The target is a bacterial cytoplasmic protein, or possibly one domain of it.

Target sequence: MDEFPFDPQLLKELVTTPMPYGKYAGHVIADIPEHYLMWMAREGMPKGKLGQLLGLMYEIRLNGLEPLLKPLR

Starting nanobody (VHH), numbered sequentially along the chain: EVQLVESGGGLVQPGRSLTLSCAASGFKLGLYVVGWYRQAPGKQRELVAAIFLEQPNYADSVKGRFTISRDNAKNSIYLQMNSLRPEDTALYYCAKVKNPFSRTFSRSTVGYWGQGTQVTVSS

Computed backbone of the complex, before any changes:
């Protein structure tokens, strides 16, 4: 075994999963603005899968890496 | 400056457990594939385990015995090694791929290595 492959499923979910509630309900998580993600991070991210996706999207925006999501849209 | 610092190696008896740690600095773990290689004397470095986001992957020889995890708040990864065997004896290296969102962990995609921590499994 010379390599481990990884499934980009969580990244695909950022561009396909709608926010279920709040100001950006119905918007895909990858389109939620950084300021809203920052506010959510201060208040505490939701538990479970939704919080995982929101936290990941916040990290992507903090690092200026949104363009790497483009091939997955 | 990217740095990876391993710790937790040692001498243990067969069947025992050991936890390795890797503290990362100069980058945030959550966006990269990170993991562990090992090198036994006279052998090439071989894959042990790696993690991307929350998806782990393991070499067949350690599957079911080793568990990789990460703690993004501490910017660290861990390798829990259970049921250790003499063939697990090696220098264990923490490793990080060069590019964010790289979808493979391999010698060609790894860009950064730690100095290694020795694990010796012997009676």
């Amino acid at each position: 075994m010379d390599e481990f492959p990884f499934d980009p499923q969580l990244l695909k979910e950022l561009v396909t999963t709608p926010m279920p509630y709040g100001k950006y309900a119905g918007h895909v998580i990858a389109d939620i603005p950084e300021h809203y993600l920052m506010w959510m991070a201060r208040e505490g991210m939701p538990k479970g899968k939704l919080g995982q996706l929101l936290g990941l999207m916040y990290e992507i925006r903090l690092n200026g890496l949104e363009p790497l999501l483009k091939p997955l849209r | 400056e990217v740095q990876l610092v391993e710790s937790g190696g040692g001498l243990v008896q067969p069947g025992r457990s050991l936890t390795l740690s890797c503290a990362a600095s100069g980058f945030k773990l959550g966006l990269y594939v990170v993991g562990w290689y090992r090198q036994a004397p006279g052998k090439q470095r071989e894959l042990v385990a790696a993690i991307f986001l929350e998806q782990p992957n393991y070499a067949d020889s350690v599957k079911g015995r080793f568990t990789i995890s990460r703690d993004n708040a501490k910017n660290s990864i861990y390798l829990q090694m259970n049921s250790l065997r003499p063939e697990d004896t090696a220098l264990y290296y923490c490793a990080k791929v060069k590019n964010p969102f790289s979808r493979t962990f391999s010698r060609s995609t790894v860009g950064y290595w730690g100095q290694g921590t020795q694990v010796t499994v012997s009676s």

All structures and binding outcomes described here are computer predictions, not measurements.

The first variant put A50L in the binder's CDR2 and F105L and S106Y in its CDR3, and it ranked far lower than the starting design. Binder Ala50 had rested against target Phe4 and Phe6, Phe105 had met Phe4 through both packing and a backbone hydrogen bond, and Ser106 had touched target Glu3. The variant had no reliable pose, so the loss could not be traced to one mutation. The starting design remained the current lead.

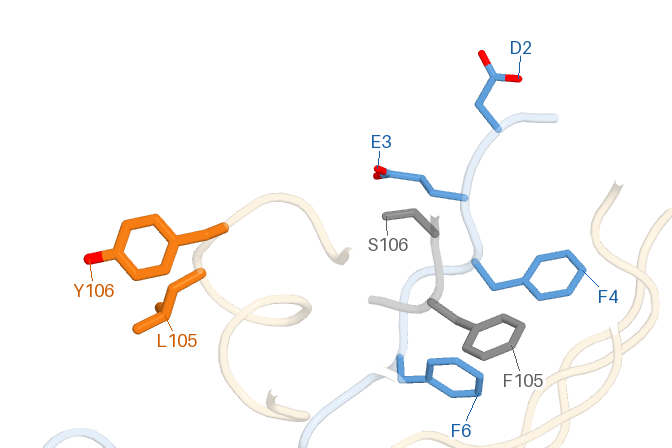
F105L and S106Y overlaid on the earlier pose near target Glu3 and Phe4, with old side chains gray, new ones orange and target residues blue. The close-ups each come from a single predicted structure, whose polar contacts are dashed; the description keeps to bonds found in a majority of the models.

With I51V and N57L in CDR2 and S106H in CDR3, the modelled interface deteriorated sharply. Binder Ile51 had only grazed target Phe6, but Asn57 had packed against target Phe4 and Phe6 while hydrogen bonding to the backbone of Pro5 between them. A leucine side chain cannot make that bond, a plausible cost, although the new complex was too uncertain to confirm it.

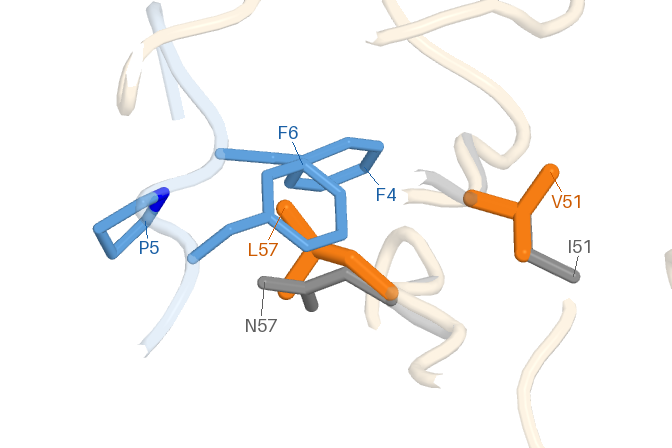
N57L and I51V superimposed on the earlier pose, beside target Phe4, Pro5 and Phe6.

Three adjacent CDR2 mutations, Q55I, P56V and N57V, gave a variant that ranked far below the current lead. Binder Gln55 and Asn57 had hydrogen bonded to the target backbone at Asp7 and Pro5, respectively. Hydrocarbon side chains can do neither job, and replacing Pro56 may also have loosened the loop. No dependable pose emerged to test either idea.

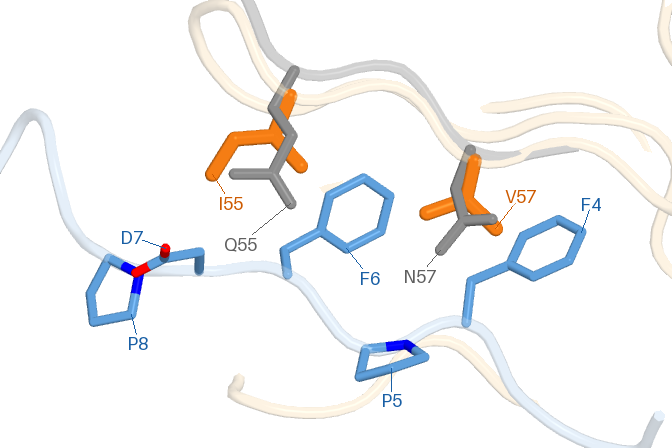
Q55I and N57V laid over the earlier pose, along target residues Phe4 to Pro8.

The next variant combined Q55L in CDR2 with F101I and R107G in CDR3, and it ranked lower. Binder Phe101 had sat among target Leu11, Ile60, Leu68 and Leu69, a hydrophobic patch, while Arg107 had scarcely reached target Asp2. Reshaping that packing or removing the Gln55 amide could have hurt, but the variant could not be placed on the target with confidence.

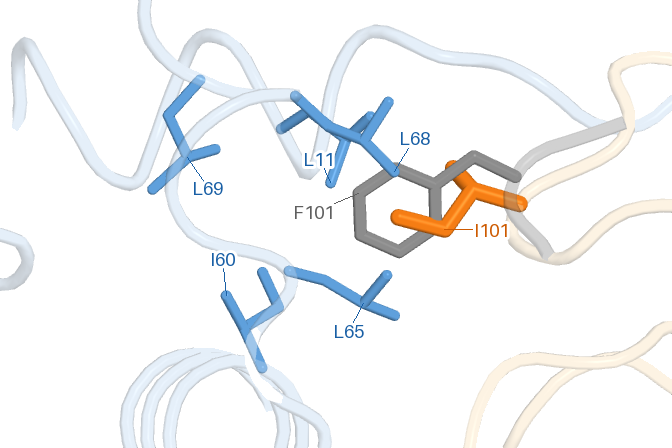
F101I with target Leu11, Ile60, Leu68 and Leu69.

F101L and R103Q, both in CDR3, improved the modelled interface, and this variant became the current lead. Binder Leu101 kept target Leu11 and Leu68 but gave up Ile60 and Leu69. Gln103, like the arginine before it, made a backbone hydrogen bond with target Phe6 and lay against Pro8, and binder Thr104 gained contact with target Glu3. An aromatic ring was apparently unnecessary at position 101, though the contacts did not clearly explain the gain.

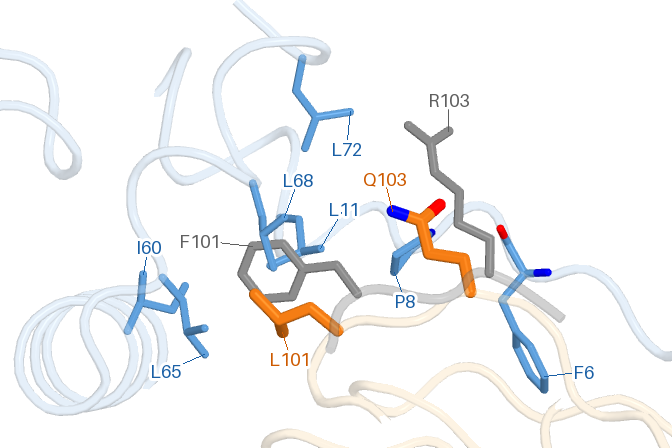
F101L and R103Q among target Phe6, Pro8, Leu11 and Leu68.

Adding P100I, Q103L and T109G to CDR3 produced a lower-ranking variant. Binder Ile100 touched target Leu65 as the proline had, Leu103 preserved the contacts with target Phe6 and Pro8, and position 109 had no stable partner before or after. Elsewhere, binder Leu31 gained target Ile60 while Leu53 lost target Leu11. Removing a proline and adding a glycine may have made the loop too flexible, but the contacts themselves showed no clear cause.

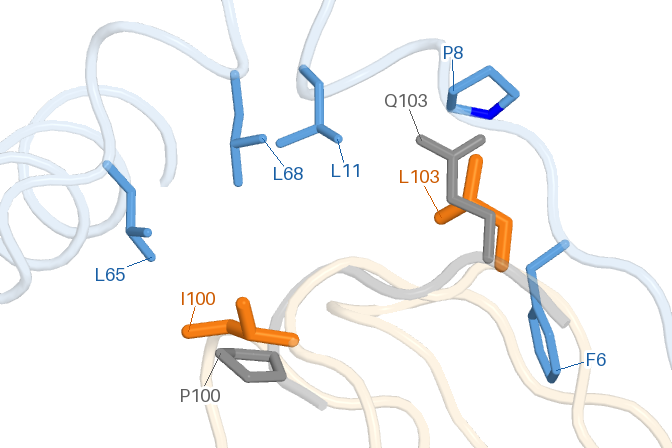
Q103L and P100I near target Phe6, Pro8 and Leu65.

When CDR2 received E54M, N57D and A59D, the modelled interface deteriorated. Binder Met54 made fuller contact with target Gln52, and position 59 stayed at the fringe of target Phe4. Asp57 still lay against target Phe4 and Phe6 but lost the hydrogen bond to Pro5. Aspartate resembles asparagine in shape yet has no amide hydrogen to donate to a backbone carbonyl, which probably contributed to the decline.

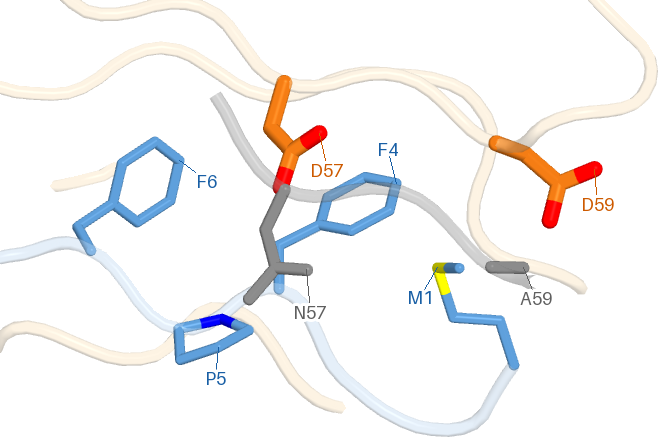
N57D and A59D beside target Phe4, Pro5 and Phe6.

A variant carrying L53V in CDR2 with L101T and S106Y in CDR3 ranked much lower. Binder Leu53 had reached target Leu10, Leu11 and Leu56, and Leu101 had covered target Leu11 and Leu68. Shortening both side chains, and making one polar, may have withdrawn too much from this hydrophobic surface. Without a trustworthy pose, the bulky Tyr106 could not be excluded as a cause.

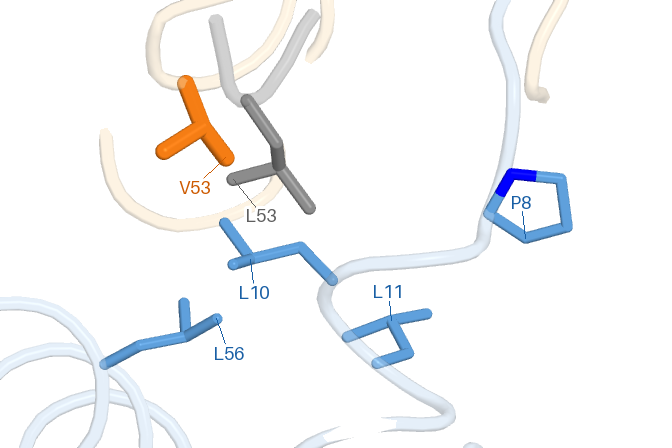
L53V with target Leu10, Leu11 and Leu56.

The CDR3 mutations P100I, L101F and Q103T caused a large deterioration in the modelled interface. Binder position 100 shifted from target Leu65 to Leu68, and the restored Phe101 touched only Leu68, losing target Leu11. Thr103 kept the backbone bond to target Phe6 and packed against both Phe6 and Pro8. Both variants containing P100I had now fared poorly, suggesting that the proline helped shape the loop, although it was never changed alone.

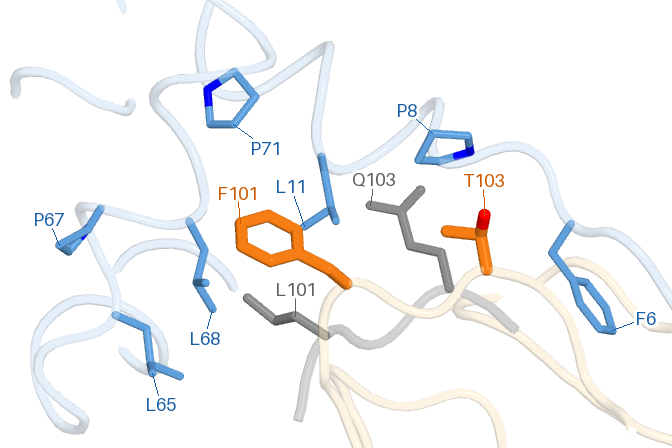
Q103T and L101F near target Phe6, Pro8, Leu11 and Leu68.

Next came A50Y in CDR2 with Q103V and F105N in CDR3, a combination that ranked far lower. Binder Ala50 had fitted against target Phe6, where a tyrosine may have lacked room. Asn105 replaced the ring that had packed against target Phe4 with a small polar group, and Val103 altered a residue paired with the Phe6 backbone. The variant yielded no credible pose to distinguish these effects.

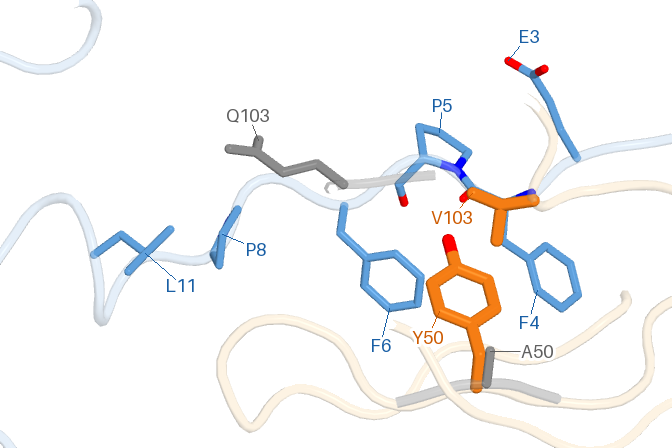
A50Y and Q103V overlaid on the earlier pose, with target Phe4, Phe6 and Pro8.

With Q103L, T104V and R107L in CDR3, the variant ranked higher and took over as the current lead. Binder Leu103 retained the backbone bond and now packed against target Phe6 and Leu11 as well as Pro8, although binder Leu53 lost Leu11. Val104 stayed against target Glu3, and Leu107 had no stable contact. Leucine seemed suited to the nonpolar surroundings of position 103, but Q103L had also appeared in a lower-ranking variant, so any benefit depended on the accompanying mutations.

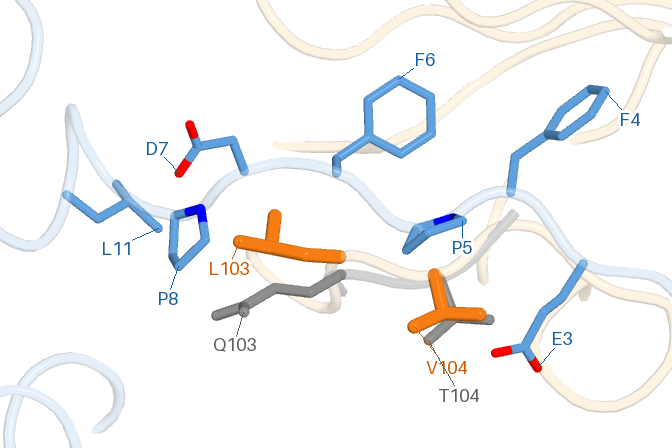
Q103L and T104V alongside target Glu3, Phe6, Pro8 and Leu11.

One mutation in each loop, V34A in CDR1, E54S in CDR2 and S106R in CDR3, improved the modelled interface, and all three were carried forward. Binder Arg106 formed a salt bridge with target Glu3, which serine had merely touched, while Ala34 and Ser54 made no lasting contacts. Elsewhere, binder Lys28 gained a hydrogen bond to the backbone of target Gly64, and Leu31 exchanged target Asn63 for Pro67 and Leu68. Binder Leu53 and Gln55 lost their packing against target Leu10 and Asp7, respectively. The new charge pair was the most direct explanation, though it was not tested separately.

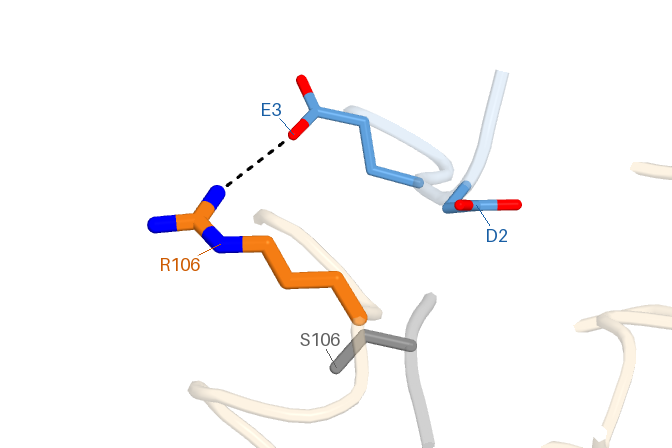
S106R beside target Asp2 and Glu3.

K28F and G30R in CDR1, together with N57D in CDR2, sent the variant far below the current lead. Binder Lys28 had hydrogen bonded to the backbone of target Asn63 and Gly64, whereas Phe28 only brushed Asn63. Asp57 again lost the bond to target Pro5. Arg30 reached target Glu59, but binder Leu31 slipped off target Pro67 and Leu68. Removing hydrogen bond donors from two separate parts of the interface probably outweighed the added contact.

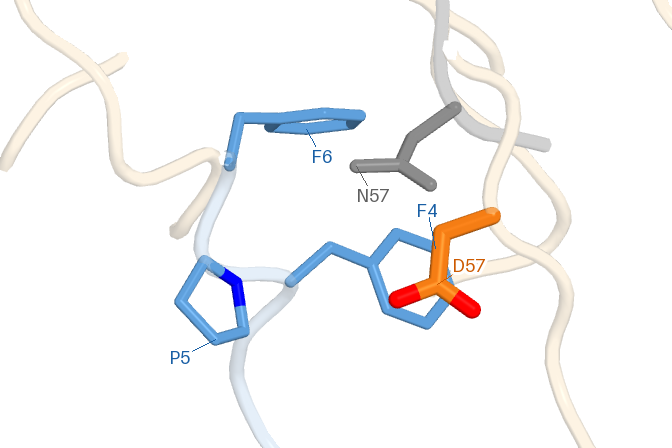
N57D with target Phe4, Pro5 and Phe6.

The pair L31I in CDR1 and L53F in CDR2 made the modelled interface deteriorate markedly. Binder Ile31 kept target Leu65 but traded Pro67 and Leu68 for Asn63, and Phe53 kept target Leu56 but traded Leu11 for Glu59. Binder Phe52 also lost target Leu11, and Lys28 lost its bond to target Gly64. Both new side chains were hydrophobic yet acquired more polar partners, suggesting that shape mattered at one or both positions.

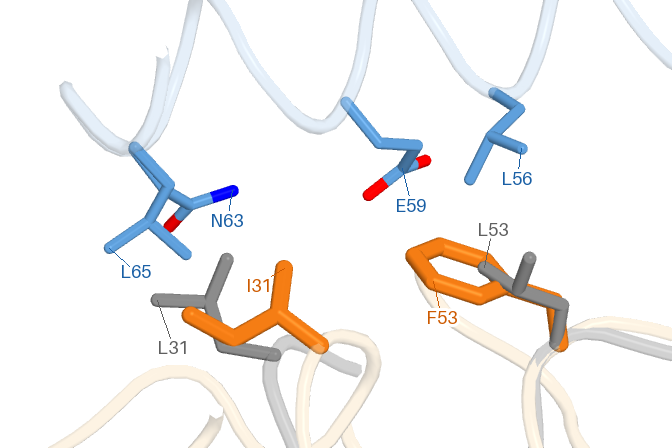
L31I and L53F near target Leu56, Glu59, Asn63 and Leu65, with the old binder laid onto the new pose.

A variant with K28T in CDR1 and V104T and R106S in CDR3 ranked lower. The short binder Thr28 no longer bonded to the backbone of target Asn63 and Gly64. Thr104 and Ser106 both stayed against target Glu3, but the salt bridge was gone. Two long, positively charged side chains had been removed together, and either loss could have mattered.

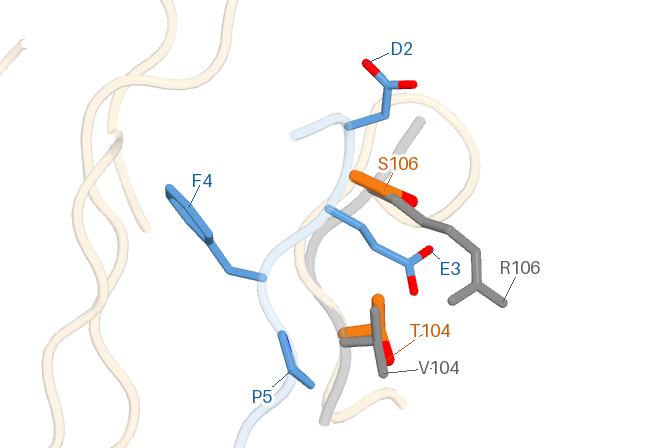
V104T and R106S along target residues Asp2 to Pro5.

I51T and Y58F in CDR2, combined with L101V in CDR3, left the ranking about the same, and the current lead was retained. Binder positions 51 and 58 remained at the margins of target Phe6 and Phe4. Leu101, which by now lay against target Leu68 and Pro71, became a valine that only grazed Pro71. That packing apparently contributed little in this design, unless the other mutations compensated.

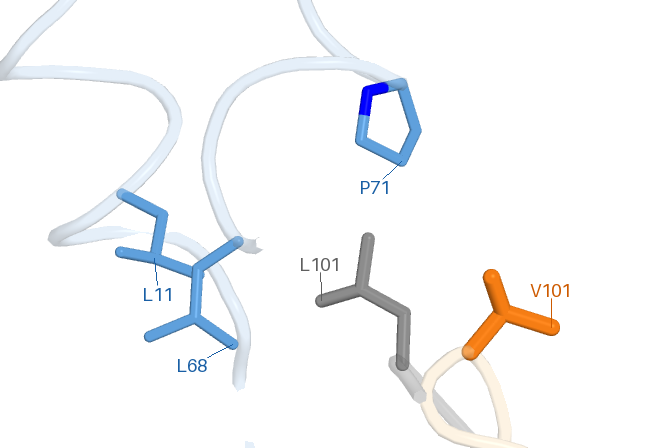
L101V with target Leu11, Leu68 and Pro71.

The CDR3 reversions V104T and R106S were then made on their own, and the modelled interface deteriorated. Both binder residues still touched target Glu3, but neutral serine could not replace the salt bridge. Because Lys28 was intact this time, the result strengthened the case for Arg106, without ruling out a contribution from Val104.

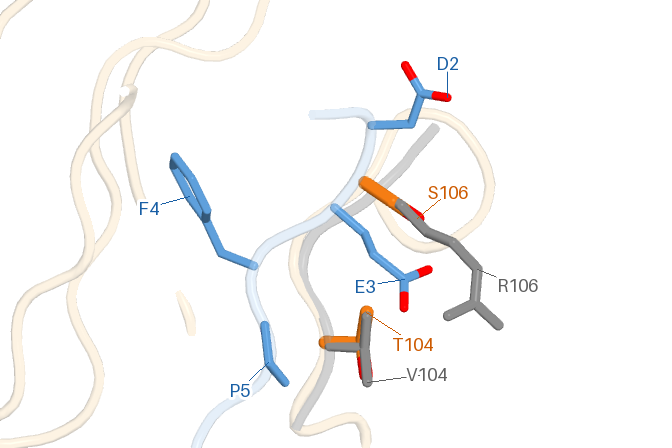
V104T and R106S beside target Glu3 and Phe4.

Y58L in CDR2 with F105L and R106S in CDR3 ranked below the current lead. Binder Leu58 remained peripheral, Leu105 kept the backbone hydrogen bond to target Phe4 but no longer packed against it, and Ser106 lacked the salt bridge to target Glu3. Hydrogen bonds from binder Gln55 to target Asp7 and from framework Ala73 to target Asn63 also disappeared. Leucine appeared unable to reproduce the ring's packing, though that cost could not be separated from the cost of R106S.

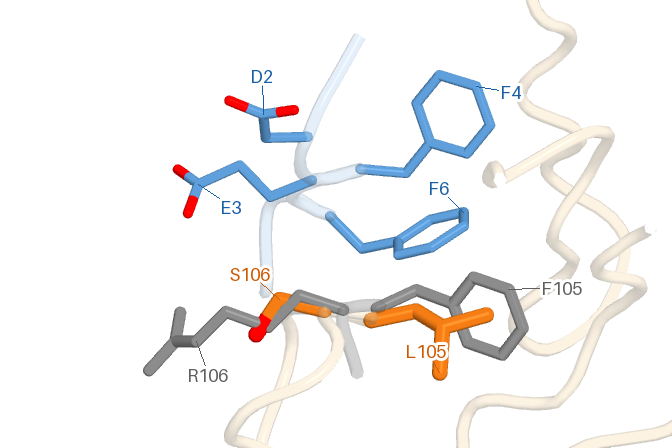
F105L and R106S near target Glu3, Phe4 and Phe6.

Introducing two tryptophans, V33W in CDR1 and N57W in CDR2, gave a variant that ranked far lower. Binder Val33 and Asn57 had both fitted against target Phe6, with Asn57 also bonding to target Pro5. The large rings probably crowded this region and sacrificed that bond, but no pose was certain enough to show it.

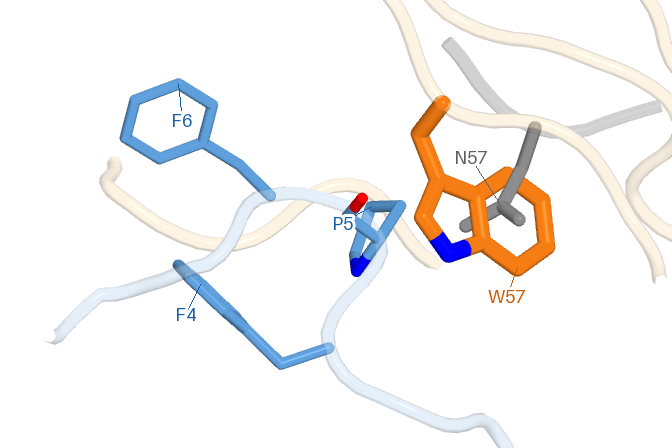
N57W with target Phe4, Pro5 and Phe6.

The best design overall was the variant that introduced V34A, E54S and S106R. It also carried F101L, R103L, T104V and R107L relative to the starting nanobody, and it ranked far higher than that design, with moderate confidence in its predicted interface.

Final sequence: EVQLVESGGGLVQPGRSLTLSCAASGFKLGLYVAGWYRQAPGKQRELVAAIFLSQPNYADSVKGRFTISRDNAKNSIYLQMNSLRPEDTALYYCAKVKNPLSLVFRLSTVGYWGQGTQVTVSS

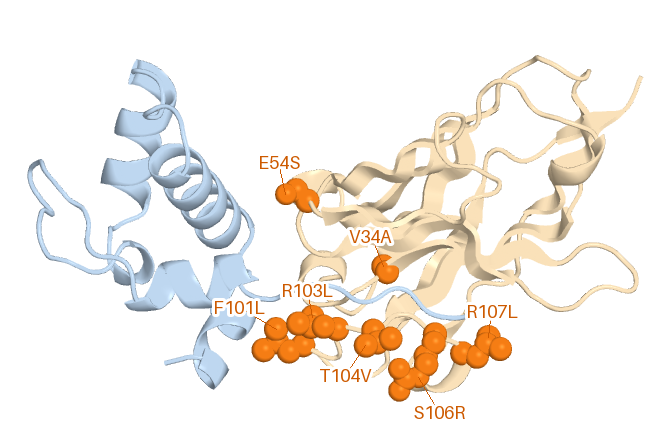
The final complex, with the target pale blue, the binder pale orange and side chains that differ from the start shown as orange spheres.

The predictions favored a binder that followed the target's N-terminal loop from Glu3 to Pro8. Binder positions 103 and 105 paired backbone to backbone with target Phe6 and Phe4, and in the best design leucine and phenylalanine there added nonpolar packing. The amides of binder Gln55 and Asn57 bonded to the target backbone at Asp7 and Pro5, while Arg106 supplied a positive charge opposite target Glu3. Small residues at binder positions 33 and 50, together with Phe52 and framework Leu47, accommodated the target's two phenylalanines.

On the neighboring helical surface, the favored design placed binder Leu31 against target Leu65, Pro67 and Leu68, and Leu53 against target Leu11 and Leu56. Binder Lys28 donated hydrogen bonds to the backbone of target Asn63 and Gly64, supported by bonds from framework Asn72 and Ala73 to target Glu59 and Asn63. An aliphatic side chain appeared sufficient at binder position 101.

The predictions disfavored variants that replaced Asn57, Gln55, Lys28 or Pro100, put bulky residues at 33 or 50, reshaped the leucines at 31 and 53, or gave up the ring at 105 or the charge at 106. Since every variant carried several mutations, each of these preferences is an inference, best supported where it recurred, as it did for the amide at 57 and the positive charge at 106.